# Minibinder mutations against a Bacillaceae sterol-binding domain

A methionine, set between a tyrosine and a second methionine on a helix, was the most distinctive residue of this site on a sterol-binding domain-containing protein from Bacillaceae. Nothing was measured in a lab: all structures and outcomes were computed.

Target sequence: MTSAIENYTIQEISKKTATLMNEQPGPIKELGITYQFTIIDEDYAFQMHFDHGVVTVHEELSYEPACTLFLSGKSFKKLLIGQLNGTAAYMMGKLKVNGSLVHAIKMEGLLRQYELGRYFEK

Starting binder: MVKEKIEELDEEFEKIADKMFEVYEEFKKSGPSPEESEKFYEKFIEFLMKLRPEYKERKKEILKGEKNQ

Folding the sequences together gives this model.
């Protein structure tokens, strides 16, 4: 059964994710970090900037990210809803990471904690 | 077929990665101290860095060994 997340643009997904995290800030309360996601097959990139319980999305890439994840739009969507194991993707070269691998691991755990897939079912 | 052997290799490493994630989740539930967490991530990454070249080498062997069999 195909996930409805395929009907969303990456921009829509990033903004909805930030909104959901801001509504439930417990898991991001201790974060003070910037992640960058570079979507290699869409010539698109954005940053998620976490500042102690608040996350904002930035398409102008104005922050220096601690961690940049490089992946296809399809892989990004799967990773976000827990249908792609990021560690497996990294081992196979489907996910590339510049910067901190520790923070990349934490980001995958954070995404799974939010169980975001149920918010993209329509 | 080369494609089938690559798919089997990918499945094998996906299972390893799933196990690693399960261990990670159990570790987080244990309520580790900051020091315990730093040591866990160090070991986790060390293991991951050993697995990545193993995957690459085995994939290389499949691509070289599947000619005209």
């Amino acid at each position: 059964m195909t996930s409805a997340i395929e009907n969303y643009t990456i921009q829509e997904i990033s903004k909805k994710t930030a909104t959901l995290m801001n509504e439930q800030p417990g898991p991001i309360k201790e974060l003070g970090i910037t992640y960058q996601f570079t979507i290699i097959d869409e010539d698109y990139a954005f940053q998620m900037h976490f500042d102690h319980g608040v996350v904002t999305v930035h398409e102008e890439l104005s922050y220096e990210p601690a961690c940049t994840l490089f992946l296809s739009g399809k892989s990004f969507k799967k990773l976000l809803i827990g249908q792609l194991n990021g560690t497996a993707a990294y081992m196979m070269g489907k996910l590339k990471v510049n910067g901190s691998l520790v923070h990349a691991i934490k980001m995958e755990g954070l995404l799974r904690q939010y169980e975001l897939g149920r918010y993209f079912e329509k | 077929m080369v494609k089938e052997k690559i798919e089997e290799l990918d499945e094998e490493f996906e299972k390893i990665a799933d196990k690693m994630f399960e261990v990670y989740e159990e570790f987080k539930k244990s309520g580790p101290s900051p020091e315990e967490s730093e040591k866990f991530y160090e070991k986790f990454i060390e293991f991951l860095m050993k697995l990545r070249p193993e995957y690459k080498e085995r994939k290389k062997e499949i691509l070289k060994g599947e000619k005209n069999q």

That methionine, target Met91, lay in a largely nonpolar patch with Thr87, Ala88, Tyr90 and Met92. Another helical stretch supplied Leu101, Val102 and Ile105, with polar residues around the edges. The binder laid two helices across this surface. Each design was compared with the working design, the best up to that point.

## L48Q

Binder Leu48, on the second helix, packed against target Tyr90 and Met91. With glutamine there, predicted binding went down. Gln48 touched Thr87 and Tyr90 but lost Met91, and its amide probably suited these nonpolar surroundings poorly. Leucine stayed.

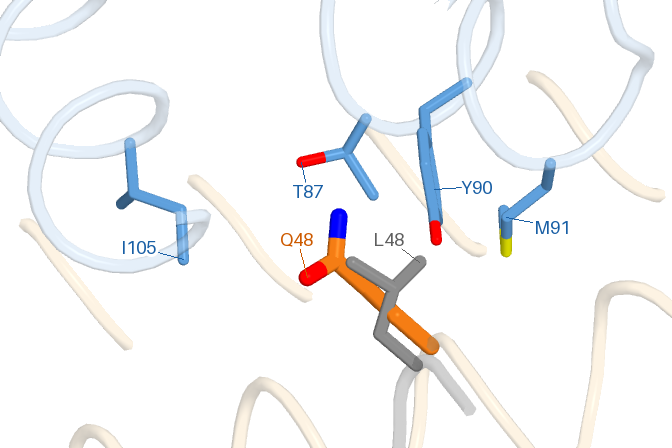
L48Q beside target Thr87, Tyr90, Met91 and Ile105, with the old side chain gray, the new one orange and target residues blue. The close-ups each come from a single predicted structure, whose polar contacts are dashed; the description keeps to bonds found in a majority of the models.

## E14I, E25Y and L48H

Binder Glu14 rested on target Met92, Glu25 grazed Gly109, and Leu48 met Tyr90 and Met91. Together these mutations strongly disfavored predicted binding and were dropped. Ile14 kept Met92, Tyr25 made no lasting contact, and His48 traded Met91 for Leu101 and a hydrogen bond to Thr87. The ring may have crowded the interface, but no single mutation could be blamed from this design.

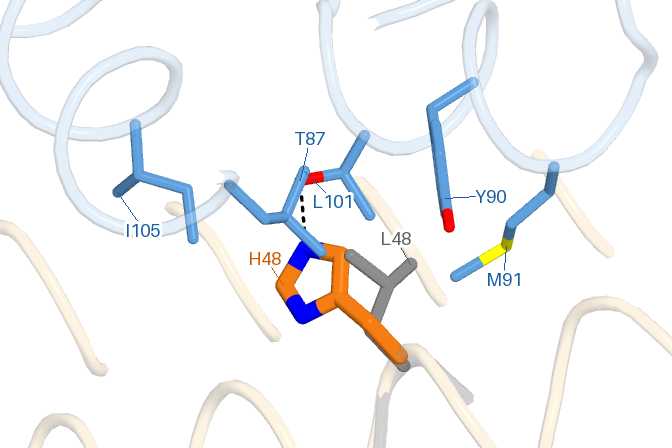
L48H with target Thr87, Tyr90, Met91, Leu101 and Ile105.

## G31N, S33N and Y55F

Binder Gly31 and Ser33 sat in a loop without stable target contacts, while Tyr55 lay against target Met92. The binder bearing all three mutations was predicted to stick far worse than the working design and was discarded. It could not be placed reliably, leaving open whether the altered loop or the missing hydroxyl was responsible.

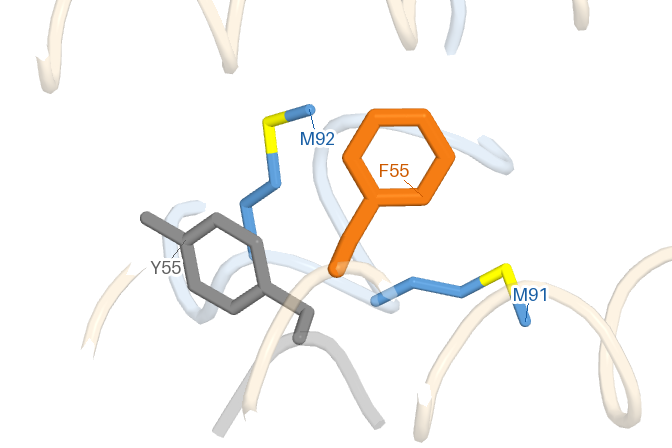
Y55F with target Met91 and Met92.

## A17I, F44Y and R52W

Binder Ala17 packed against target Thr87 and Ala88, its backbone hydrogen-bonded to Asn85. Phe44 touched Ile105, and Arg52 lay along Tyr90 and Met91, hydrogen-bonding to the Tyr90 backbone. With these mutations, the modelled association seemed to deteriorate sharply, and none was kept. No dependable binding geometry emerged. Each added bulk, so crowding was plausible, though its source was unresolved.

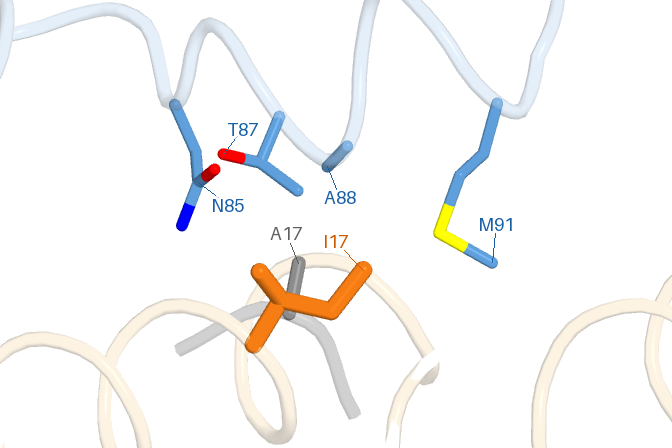
A17I with target Asn85, Thr87, Ala88 and Met91.

## R52K

Binder Arg52, with its packing on target Tyr90 and Met91 and its hydrogen bond, was next changed alone. Lysine probably improved binding, going by the prediction, and R52K entered the working design. Lys52 kept both packing partners without the hydrogen bond. That bond was evidently dispensable, and a slimmer tip may have fitted more easily.

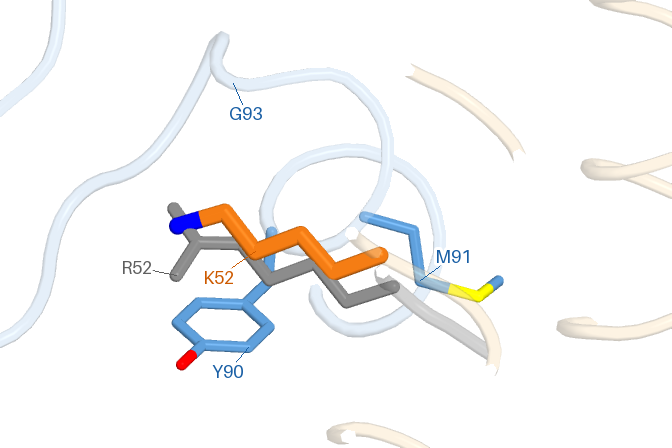
R52K with target Tyr90, Met91 and Gly93.

## L48A

Binder Leu48, against target Tyr90 and Met91, was shortened to alanine. Predicted binding went up, and L48A was carried forward. Ala48 touched only Tyr90, but binder Phe44 now reached Thr87 and Ala17 packed against Asn85. A small, helix-friendly residue may have let the neighbors settle closer, as glutamine and histidine could not.

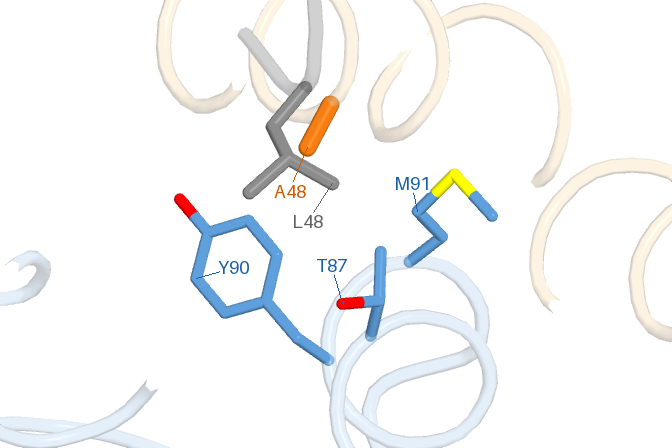
L48A with target Thr87, Tyr90 and Met91.

## I45A

Binder Ile45 covered target Leu101, Val102 and Ile105. Alanine at this position disfavored predicted binding, so isoleucine stayed. Ala45 retained only Leu101, while binder Ala17 lost Asn85 and Tyr24 lost Ile105. New contacts, including a salt bridge from binder Glu38 to target Lys106, apparently did not repay the lost nonpolar packing in this background.

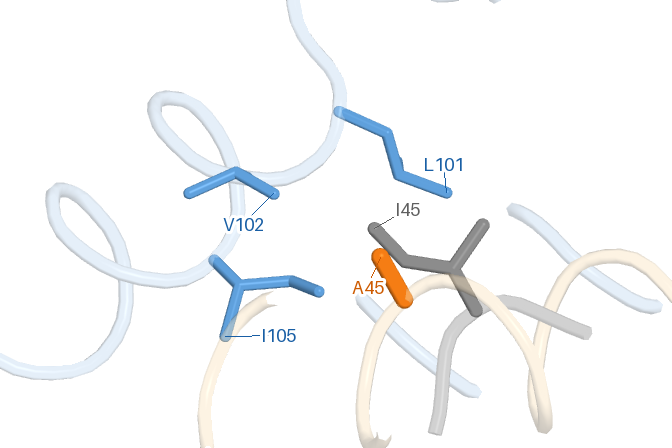
I45A with target Leu101, Val102 and Ile105.

## Y55R

Binder Tyr55 leaned on target Met92. The binder bearing arginine there was expected to stick far worse than the working design and was set aside. Its placement was too uncertain to give contacts. A flexible, charged chain was perhaps a poor substitute for an aromatic ring against methionine.

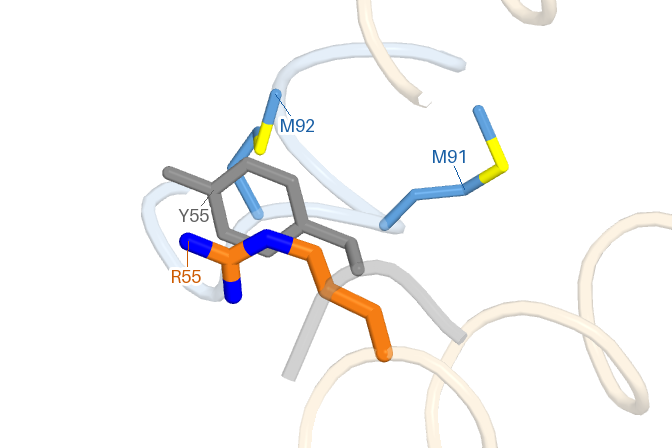
Y55R with target Met91 and Met92.

## A17R

Binder Ala17, on the first helix, nestled against target Asn85, Thr87 and Ala88. With arginine, the computed association seemed to deteriorate severely, and alanine stayed. No trustworthy complex was obtained. The space that held a methyl group probably had no room for a long, charged side chain.

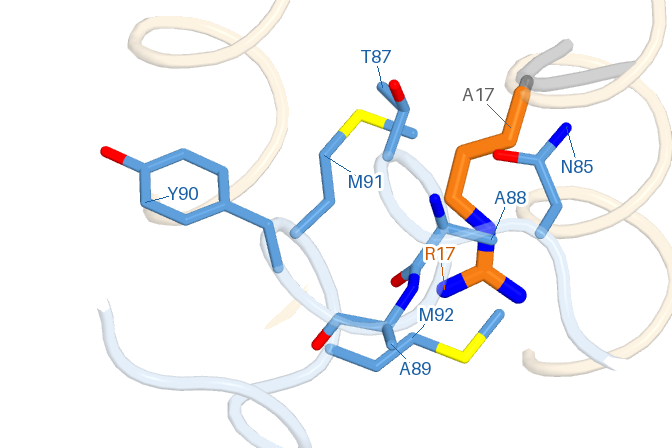
A17R, superimposed on the working design, with target Asn85 and Thr87 through Met92.

## F44T

Binder Phe44 spanned target Thr87 and Ile105. Threonine probably impaired binding, by a large predicted margin, and was not kept. Thr44 only brushed Ile105, while binder Tyr24 lost Ile105 and Phe21 lost Glu108. The short polar side chain seemed unable to bridge the two parts of the site as the ring had.

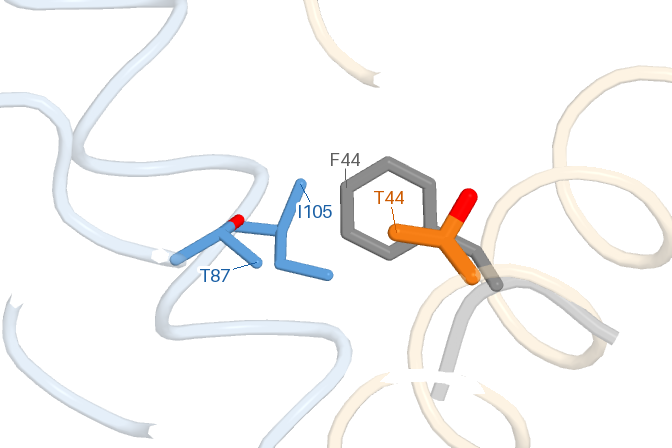
F44T with target Thr87 and Ile105.

## L51Y

Binder Leu51 packed against target Met91. With tyrosine, predicted binding went down steeply, so leucine stayed. Tyr51 still touched Met91, and binder Phe21 lost Glu108. The larger ring may have shifted the helices, but these contacts did not explain so large a drop.

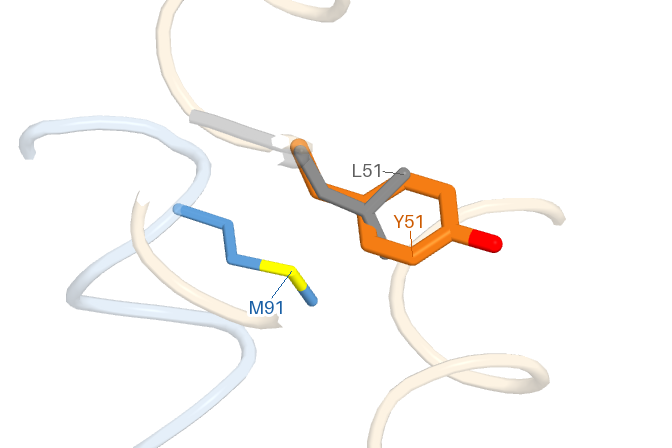
L51Y with target Met91.

## A17K

Binder Ala17, tucked against target Asn85, Thr87 and Ala88, was changed to lysine. This strongly disfavored predicted binding and was dropped. The binder sat differently on the target, with Lys17 making no consistent contact. Like arginine, lysine was probably too long for the original arrangement.

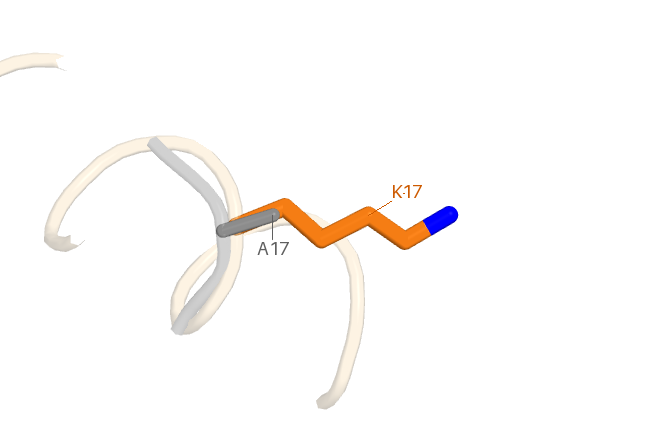
A17K, with the working design superimposed on the variant and no target residues drawn.

## A48H

Binder Ala48 touched target Tyr90. The binder bearing histidine there was predicted to stick far worse than the working design, and alanine stayed. His48 hydrogen-bonded to Thr87 and packed against Thr87, Tyr90, Leu101 and Ile105, but binder Phe44 lost Thr87, Tyr41 lost Ile105 and Ala17 lost its Asn85 packing. The ring apparently gained contacts by displacing its neighbors.

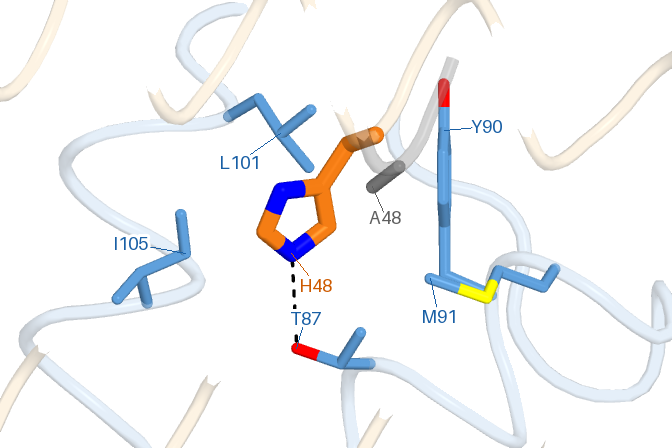
A48H with target Thr87, Tyr90, Met91, Leu101 and Ile105.

## F21W, Y41L and I45A

Binder Phe21 lay against target Glu108 and Arg112, Tyr41 against Val102, Ile105 and Lys106, and Ile45 against Leu101, Val102 and Ile105. With these mutations, the predicted association seemed to improve, and all three joined the working design.

Trp21 packed against Ile105, Glu108, Gly109 and Arg112 and hydrogen-bonded to Thr87, which phenylalanine's ring cannot do. Leu41 kept the tyrosine's partners, Ala45 touched only Leu101, and binder Met49 also reached Leu101. The Glu38 salt bridge to target Lys106 reappeared. Since I45A alone had been unfavorable, the smaller residues may have worked by accommodating the larger indole, though individual contributions were not isolated.

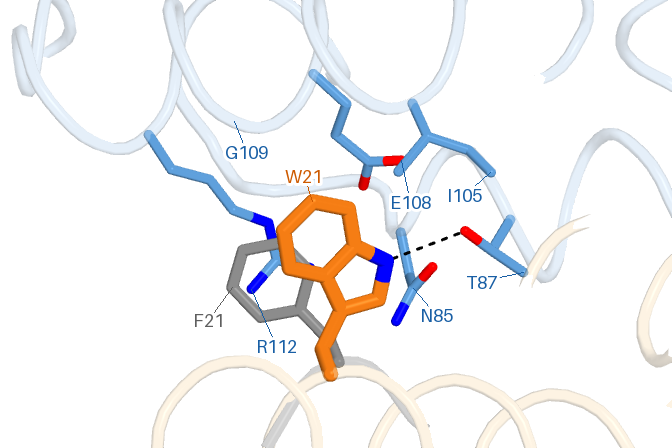
F21W with target Asn85, Thr87, Ile105, Glu108, Gly109 and Arg112.

## A17T

Binder Ala17 now packed against target Thr87 and Ala88. Threonine probably impaired binding, heavily so in the model, and was not kept. Thr17 added Met91 and a hydrogen bond to Asn85, but binder Met20 lost Thr87 and Leu41 lost Val102 and Ile105. Even this modest enlargement may have tilted the binder off the far side of the site.

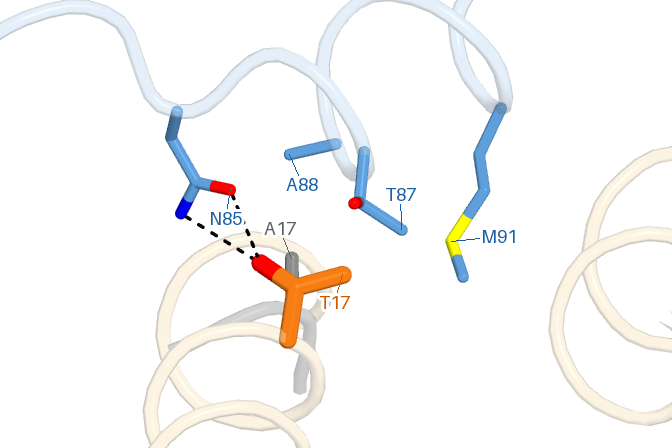
A17T with target Asn85, Thr87, Ala88 and Met91.

## D18N

Binder Asp18 hydrogen-bonded to target Asn85. With asparagine, predicted binding stayed about level, and the working design kept aspartate. Asn18 preserved the hydrogen bond, suggesting that the charge was unnecessary.

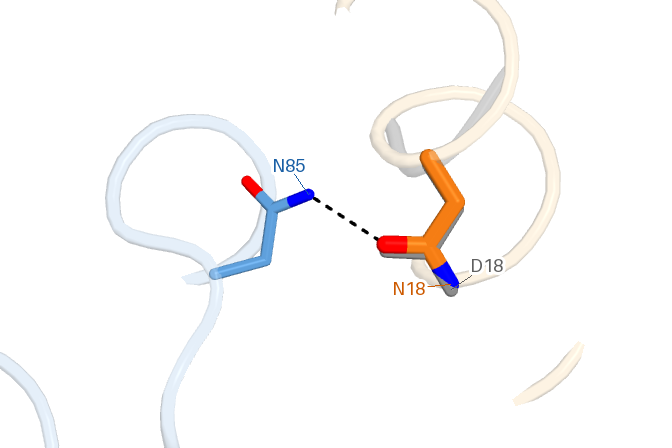
D18N with target Asn85.

## The final design

The best design carried F21W, Y41L, I45A, L48A and R52K. Its interface was confidently modelled, and its predicted binding was far better than that of the starting binder.

Final sequence: MVKEKIEELDEEFEKIADKMWEVYEEFKKSGPSPEESEKFLEKFAEFAMKLKPEYKERKKEILKGEKNQ

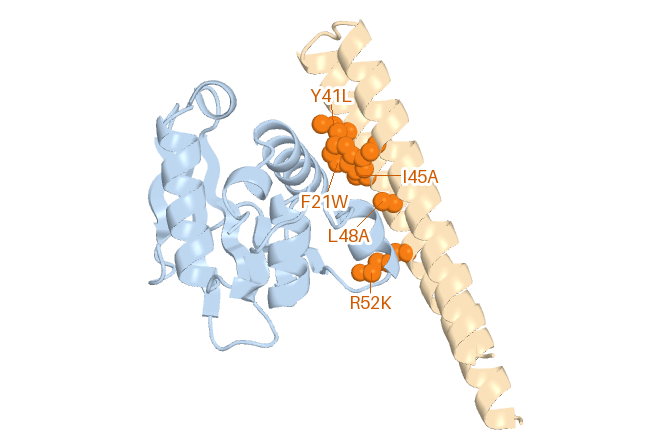
The final complex, with the target pale blue, the binder pale orange and side chains differing from the start as orange spheres.

## What the target wanted from a binder

The predictions favored close nonpolar packing, with alanine at binder position 17, facing target Thr87 and Ala88, and at 48, facing Tyr90 and Met91. Around target Tyr90, Met91 and Met92, they favored binder Leu51, Lys52 and Tyr55, supported by the untested Phe13. Across target Thr87 and Ile105, they favored the aromatic Phe44. Trp21, Leu41 and Ala45 were favored as a set along the stretch from target Leu101 to Arg112; with Phe21 and Tyr41, position 45 did better as isoleucine. At the polar edge, binder position 18 accepted either aspartate or asparagine opposite target Asn85.

The predictions argued against enlarging Ala17 or Ala48, and against threonine at 44, tyrosine at 51 or arginine at 55. New hydrogen bonds from His48 and Thr17 came with lost packing elsewhere and much weaker predicted binding, so added contacts were a poor guide unless the rest of the interface stayed seated.